Biochemist: The target is an Agenet domain-containing protein from asterids: MAGGSVNMEEIEREAFKRGARIEVNIEEPGFRGSWFTGTVIRTVTKKTRKLFIEYDTLMTDEDSQVRLRESVNVILARPIPPRERVRVFKMSEEVDAFHDDGWWEGVITRVHEGDRYTVYFRPSKEEIEFSGTDLRLHREWVRGDWVPPLEPEGEAAGQDDDMDEDK

The starting minibinder is: MTREERIIKLTDKLIDLLENGGDEAHNTLEGFKRIAYLIRQIRALENADADAEEFLITVEEAR

Structure prediction before any mutation:
Amino acid sequence: MAGGSVNMEEIEREAFKRGARIEVNIEEPGFRGSWFTGTVIRTVTKKTRKLFIEYDTLMTDEDSQVRLRESVNVILARPIPPRERVRVFKMSEEVDAFHDDGWWEGVITRVHEGDRYTVYFRPSKEEIEFSGTDLRLHREWVRGDWVPPLEPEGEAAGQDDDMDEDK
Amino acid sequence: MTREERIIKLTDKLIDLLENGGDEAHNTLEGFKRIAYLIRQIRALENADADAEEFLITVEEAR
Repeated sequence: MAGGSVNMEEIEREAFKRGARIEVNIEEPGFRGSWFTGTVIRTVTKKTRKLFIEYDTLMTDEDSQVRLRESVNVILARPIPPRERVRVFKMSEEVDAFHDDGWWEGVITRVHEGDRYTVYFRPSKEEIEFSGTDLRLHREWVRGDWVPPLEPEGEAAGQDDDMDEDK
Repeated sequence: MTREERIIKLTDKLIDLLENGGDEAHNTLEGFKRIAYLIRQIRALENADADAEEFLITVEEAR
């Protein structure tokens, strides 16, 4: 009730300002759980509930260096999740794996030495090995909040040679 | 190549991939990505005039 003052339009306007970095969900059959990065070109339109976005790596054609732009329903977009501190993944954790310019939801099925992991992808039934640097904890963007919630700052952050943005 | 010719080319690729791509198309992440990209490329070309018209209307109204 009191927390029910969530204004999705206000949250969306703040998250999807022109220039904002976003991910777009692909909901085609067989592609569930995939996210592709891009940039907001024109913010959400109140009446249509659509964003006009530009993809980072999808081009207009095979030989083109012109990035593809399209209108997408705002429900298919989310902010790019903030970078986690250094994290060790465990058996059975749900992760997104960066593969072929997209993030794909999967599950850890094997932990190897050297920060490497085997990830299982239900739609393809593949098991593929990734470096931990190409993985992130799987999260959902729900009504302006991450689920699971973002990690608290500070204590769990080990060294992160990719430089954390808080310091 | 015209926009219409591009749409036809990409649509032919998509149909071929869906019908004849086998395990690589339907049981791998690479195949899923290829299919999704073709769909997006085609839709962007199909919607180009509507997206451009919407922009022009917005600019005209802002004057």

Structural biologist: Every structure and outcome here is a computed prediction rather than a measurement.

Biochemist: Is the binder's Asp51 to His a neutral replacement for binding?

Structural biologist: No, it's predicted to be very detrimental. Like aspartate, histidine touches target Phe52 and hydrogen-bonds to Ser71, and binder Arg43 even gains a salt bridge to target Glu28. The contacts don't explain the drop.

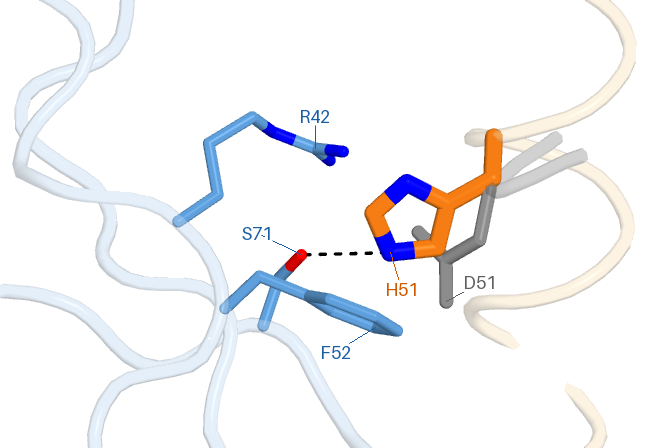
Asp51 to His, with the old side chain gray, the new one orange, and target Arg42, Phe52 and Ser71 blue. In every panel, a dashed line is a polar contact in that particular model; only those that persist from model to model count as bonds in the text.

Biochemist: With Leu29 to Asn, Lys33 to Asn and Arg34 to Phe, would binding get stronger?

Structural biologist: No, it's expected to weaken sharply, and no reliable pose emerges. Leu29 originally nestles against target His99, Trp104 and Phe121, while binder Lys33 pairs with target Asp100 and Asp101. Asparagine probably supplies neither the greasy surface nor the charge.

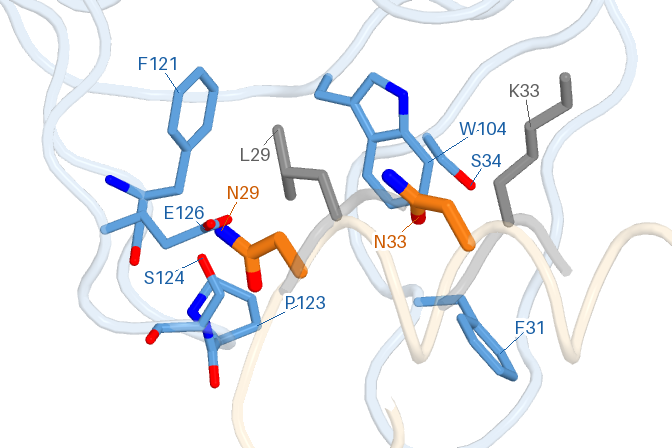
Lys33 to Asn and Leu29 to Asn, overlaid on the earlier pose near target Trp104, Phe121 and Glu126.

Biochemist: Do Ile35 to Met and Ile39 to Val leave binding intact?

Structural biologist: No, predicted binding is badly impaired, and the binder's placement becomes uncertain. The isoleucines rest on target Phe31 and Glu28, respectively. Both replacements remain hydrophobic, so shape may matter.

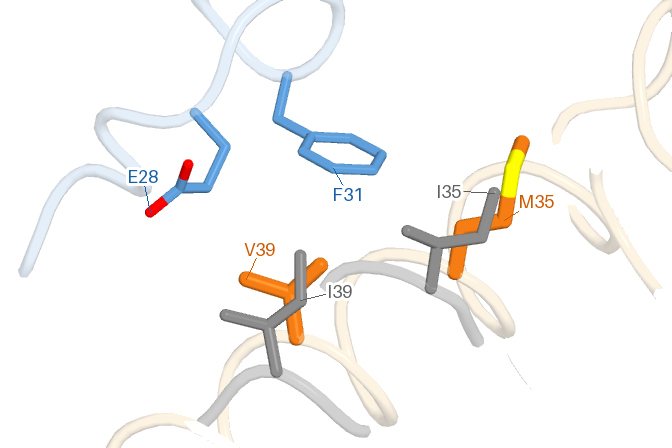
Ile39 to Val and Ile35 to Met beside target Glu28 and Phe31.

Biochemist: Do Asn27 to Arg and Asp51 to Thr reduce binding?

Structural biologist: Yes, greatly, in a prediction that yields no dependable pose. Asn27 only grazes target Ser124 and Glu126, whereas binder Asp51 hydrogen-bonds to target Ser71, but either replacement could be responsible.

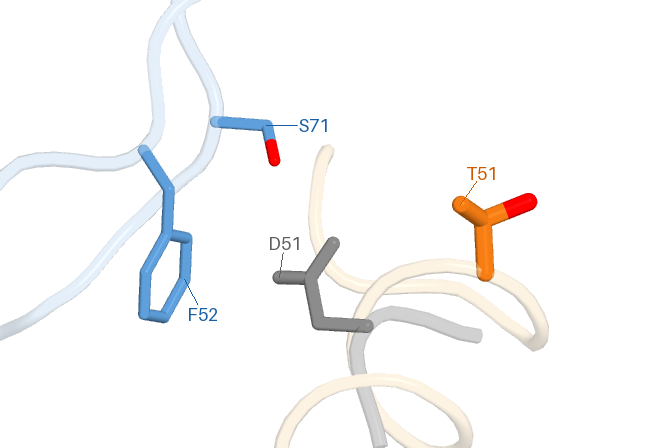
Asp51 to Thr beside target Phe52 and Ser71.

Biochemist: Are Tyr37 to Leu, Gln41 to Thr and Ala44 to Gln an improvement?

Structural biologist: No, a predicted regression. Leu37 keeps target Leu58 but loses Phe36. Binder residue 41 shifts its hydrogen bond from the target backbone at Met59 to Thr60, and binder Gln44 adds one to target Arg69. Those may not compensate for binder Asp51 losing its contacts.

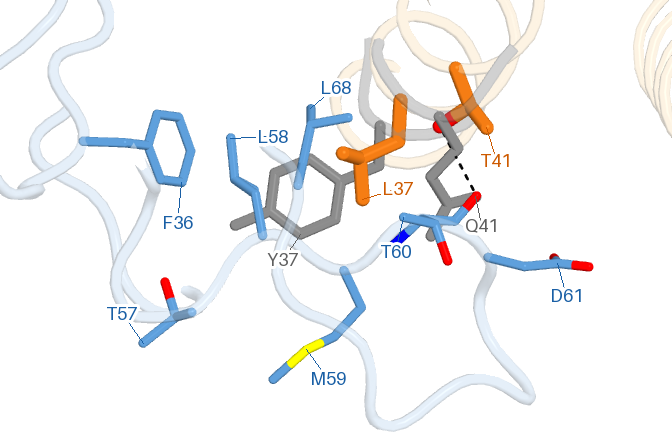
Gln41 to Thr and Tyr37 to Leu near target Phe36, Leu58, Met59 and Thr60.

Biochemist: Any binding penalty from Ala36 to Glu with Arg40 to Asn?

Structural biologist: Yes, a large computed penalty, with no settled pose. Arg40 lies against target Ile26 and Leu58 and forms a salt bridge with Glu70. Removing its charge while adding an acid probably suits this acidic patch poorly.

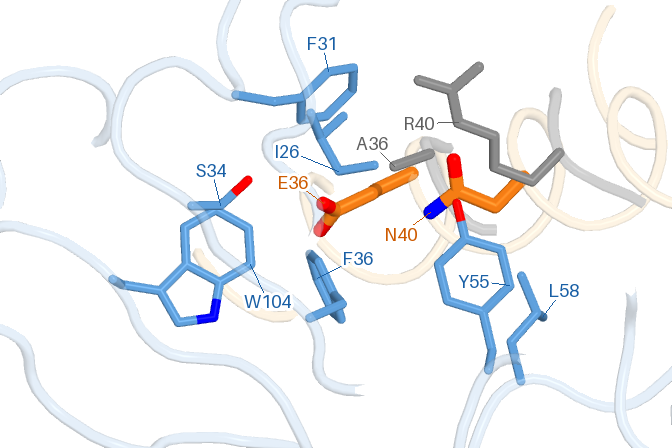
Arg40 to Asn and Ala36 to Glu, overlaid on the earlier pose near target Ile26, Phe31 and Leu58.

Biochemist: Are Ile39 to Lys and Arg40 to Trp neutral?

Structural biologist: No, they're predicted to be highly detrimental, and the binder can't be placed reliably. Lysine might suit target Glu28, but bulky tryptophan cannot reproduce arginine's salt bridge to target Glu70.

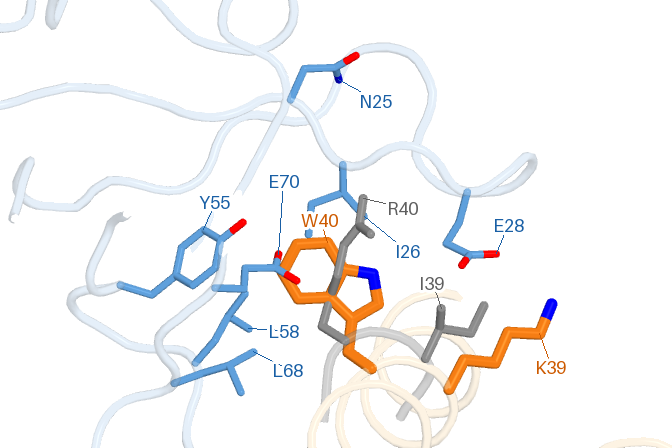
Arg40 to Trp and Ile39 to Lys near target Ile26, Glu28 and Glu70.

Biochemist: If the binder carried Tyr37 to Leu alone, would binding get stronger?

Structural biologist: Yes, much stronger by prediction, and this becomes the working design. Leucine keeps target Leu58 and gives up Phe36, while binder Gln41 moves onto target Leu68. The smaller side chain may let the helix seat better. This suggests round five's setback came from its other replacements.

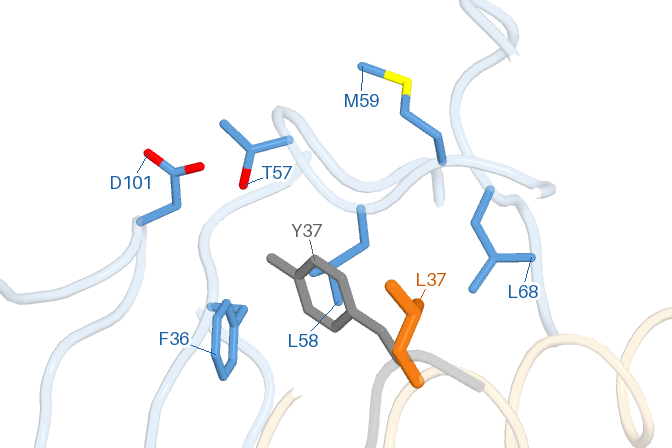
Tyr37 to Leu near target Phe36, Leu58 and Leu68.

Biochemist: Do Glu30 to Lys and Glu54 to His leave binding intact?

Structural biologist: Yes, and predicted binding improves, so both join the working design. Lys30 barely reaches target Asp100 but plausibly relieves glutamate's repulsion there. Binder His54 keeps contact with target Thr48 and adds a hydrogen bond, while binder Phe55 gains target Lys50, Leu51 and Ser71. Neither replacement can take sole credit.

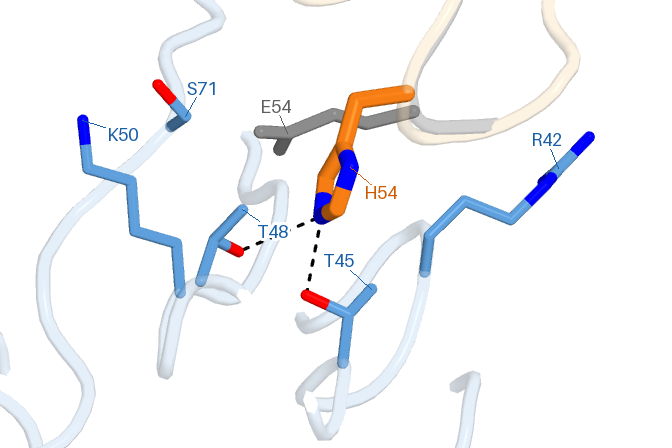
Glu54 to His near target Thr45, Thr48 and Lys50.

Biochemist: Do Lys30 to Asp, Phe32 to Asp and Arg34 to Asn reduce binding?

Structural biologist: Yes, modelled binding falls steeply. Phe32 sits among target Phe31, Trp104, Pro123 and Ser124, and aspartate loses all that packing. Binder Asp30 hydrogen-bonds to target His99 but puts negative charge back beside Asp100. Both effects probably hurt.

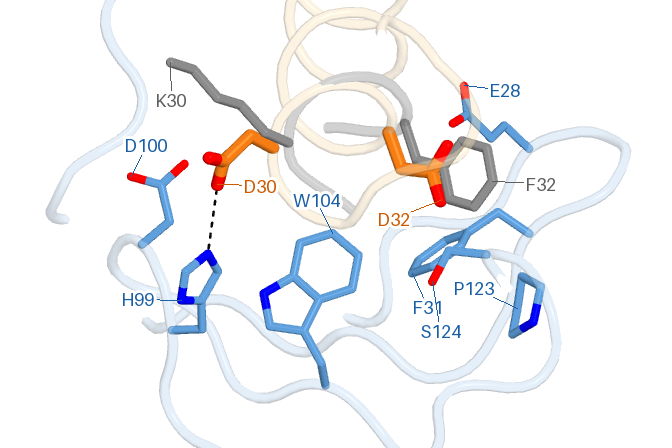
Phe32 to Asp and Lys30 to Asp near target Phe31, His99, Asp100 and Trp104.

Biochemist: Do Phe32 to Gln, Phe55 to Ala and Ile57 to Ala represent an improvement?

Structural biologist: No, a computed regression. Gln32 hydrogen-bonds to the backbone of target Pro123 but loses Trp104. The alanines abandon the target surface around Arg42 and Phe52, so lost packing at either site could explain it.

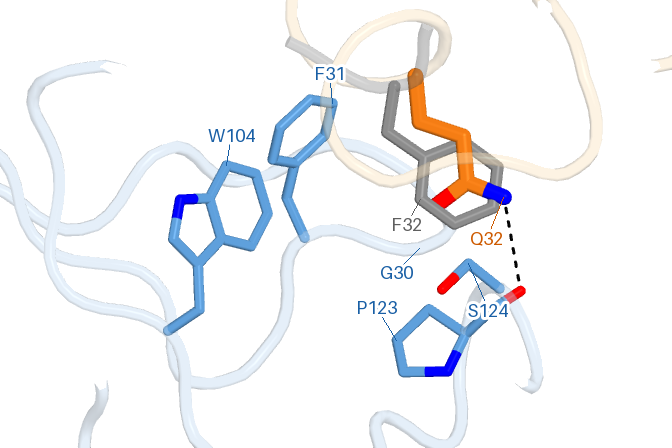
Phe32 to Gln near target Phe31, Trp104 and Pro123.

Biochemist: Any penalty from Phe32 to Lys, Arg34 to Glu and His54 to Glu?

Structural biologist: Yes, a predicted penalty. Lys32 retains target Pro123 and Ser124 but loses the rings of Phe31 and Trp104, a plausible cause. On the binder, Glu34 has no lasting partner, and Glu54 preserves the hydrogen bond to target Thr48.

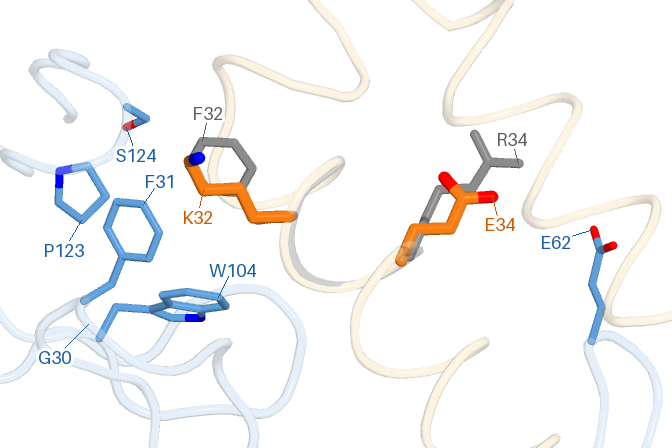
Phe32 to Lys and Arg34 to Glu near target Phe31, Glu62 and Trp104.

Biochemist: Are Arg6 to Lys and Asp51 to Ser neutral?

Structural biologist: No, they're predicted to be detrimental. Arg6 only brushes target Thr60, so the likelier cost is the shorter serine losing target Phe52 and Ser71.

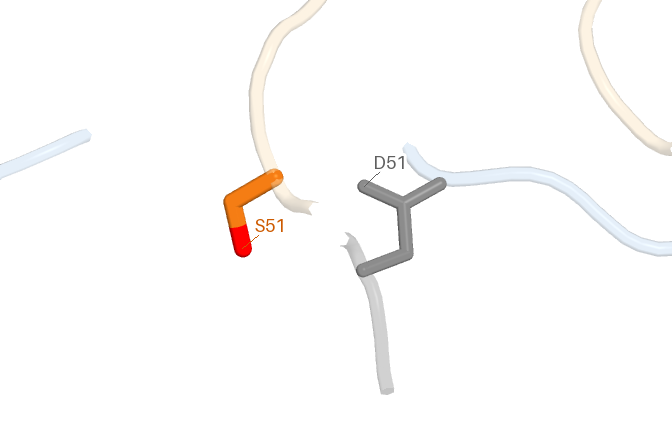
Asp51 to Ser, with the old binder overlaid on the new pose and no target residue close enough to draw.

Biochemist: With Arg40 to Tyr and Glu61 to Tyr, would binding get stronger?

Structural biologist: No, it's expected to weaken greatly. Tyr40 hydrogen-bonds to target Glu70 but lacks arginine's salt bridges to Glu28 and Glu70, again suggesting that charge matters. Binder residue 61 also loses its backbone hydrogen bond with target Arg69.

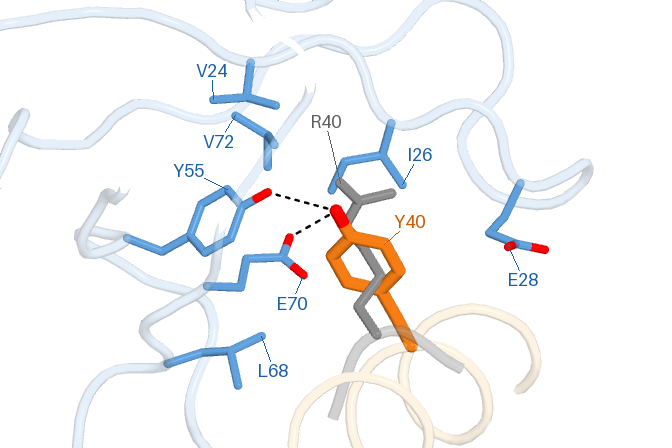
Arg40 to Tyr near target Ile26, Glu28, Leu68 and Glu70.

Biochemist: Do Thr28 to Ile and Gln41 to Glu leave binding intact?

Structural biologist: No, modelled binding suffers severely, leaving no trustworthy pose. Thr28 touches target Glu126, and binder Gln41 hydrogen-bonds to the backbone of target Met59. Glutamate lacks the amide's hydrogen-bond donor, which may contribute.

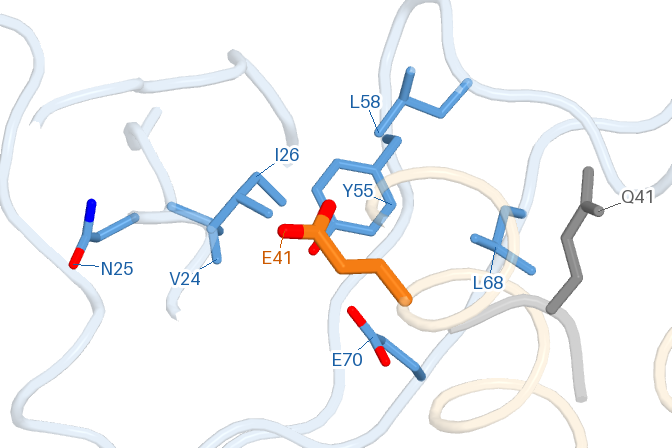
Gln41 to Glu, overlaid on the earlier pose near target Leu58, Leu68 and Glu70.

Biochemist: Do Asp51 to Leu and Arg63 to Ser reduce binding?

Structural biologist: Yes, predicted binding drops. Binder residue 63 has no stable contact either way, so leucine's loss of target Phe52 and Ser71 seems the likelier reason.

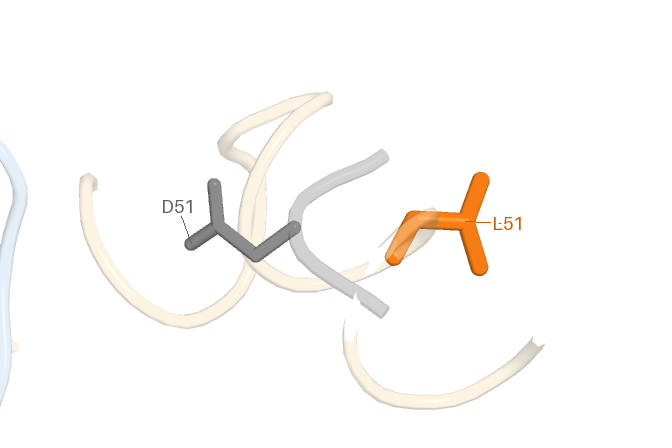
Asp51 to Leu, with the old binder overlaid on the new pose and no target residue near enough to show.

Biochemist: Are Ala36 to Leu, His54 to Glu and Leu56 to Gly an improvement?

Structural biologist: Yes, a predicted improvement, and all three are kept. Leu36 retains target Glu28 and Phe31 and extends to Ile26 and Glu27, perhaps filling spare room. Binder Glu54 hydrogen-bonds to target Thr45 and Thr48. Flexibility at binder Gly56 may help neighbouring Phe55 form its new backbone hydrogen bond with target Arg42. Binder Arg40 loses its bridge to target Glu28, and the individual effects can't be separated.

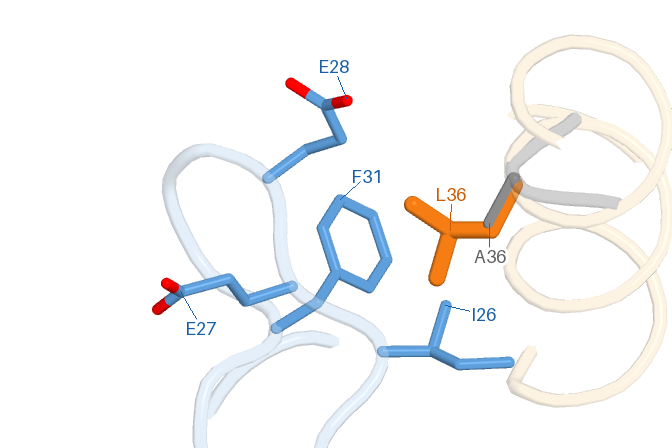
Ala36 to Leu beside target Ile26, Glu27, Glu28 and Phe31.

Biochemist: Which design comes out best overall?

Structural biologist: That one, predicted to bind far better than the start. It carries Glu30 to Lys, Ala36 to Leu, Tyr37 to Leu and Leu56 to Gly: MTREERIIKLTDKLIDLLENGGDEAHNTLKGFKRILLLIRQIRALENADADAEEFGITVEEAR

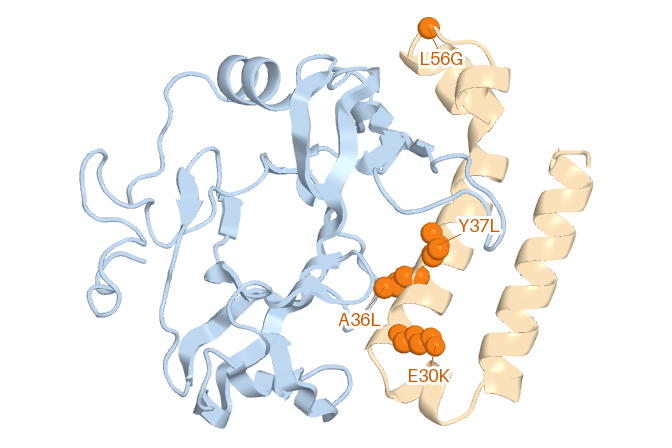
The final complex, with the target pale blue, the binder pale orange and side chains differing from the start as orange spheres.

Biochemist: What does this target want from a binder?

Structural biologist: The predictions favor a helix with a hydrophobic face: Leu29 and Phe32 against the target's aromatic patch around Trp104, and leucines at binder positions 36 and 37 against target Ile26 and Leu58. They favor positive binder residues, Lys33 and Arg40, facing target Asp100, Asp101 and Glu70, and an amide at binder position 41 for the target backbone. Farther along the binder, Asp51 and Glu54 hydrogen-bond to target Ser71, Thr45 and Thr48, while the binder's bulky Phe55 and Ile57 cover target Arg42 and Phe52.

On the binder, they disfavor replacing Asp51, making position 32 polar, removing the charge at 33 or 40, and placing an acid at 30. Apart from Asp51 to His, those warnings rest on combined replacements, so each remains an inference.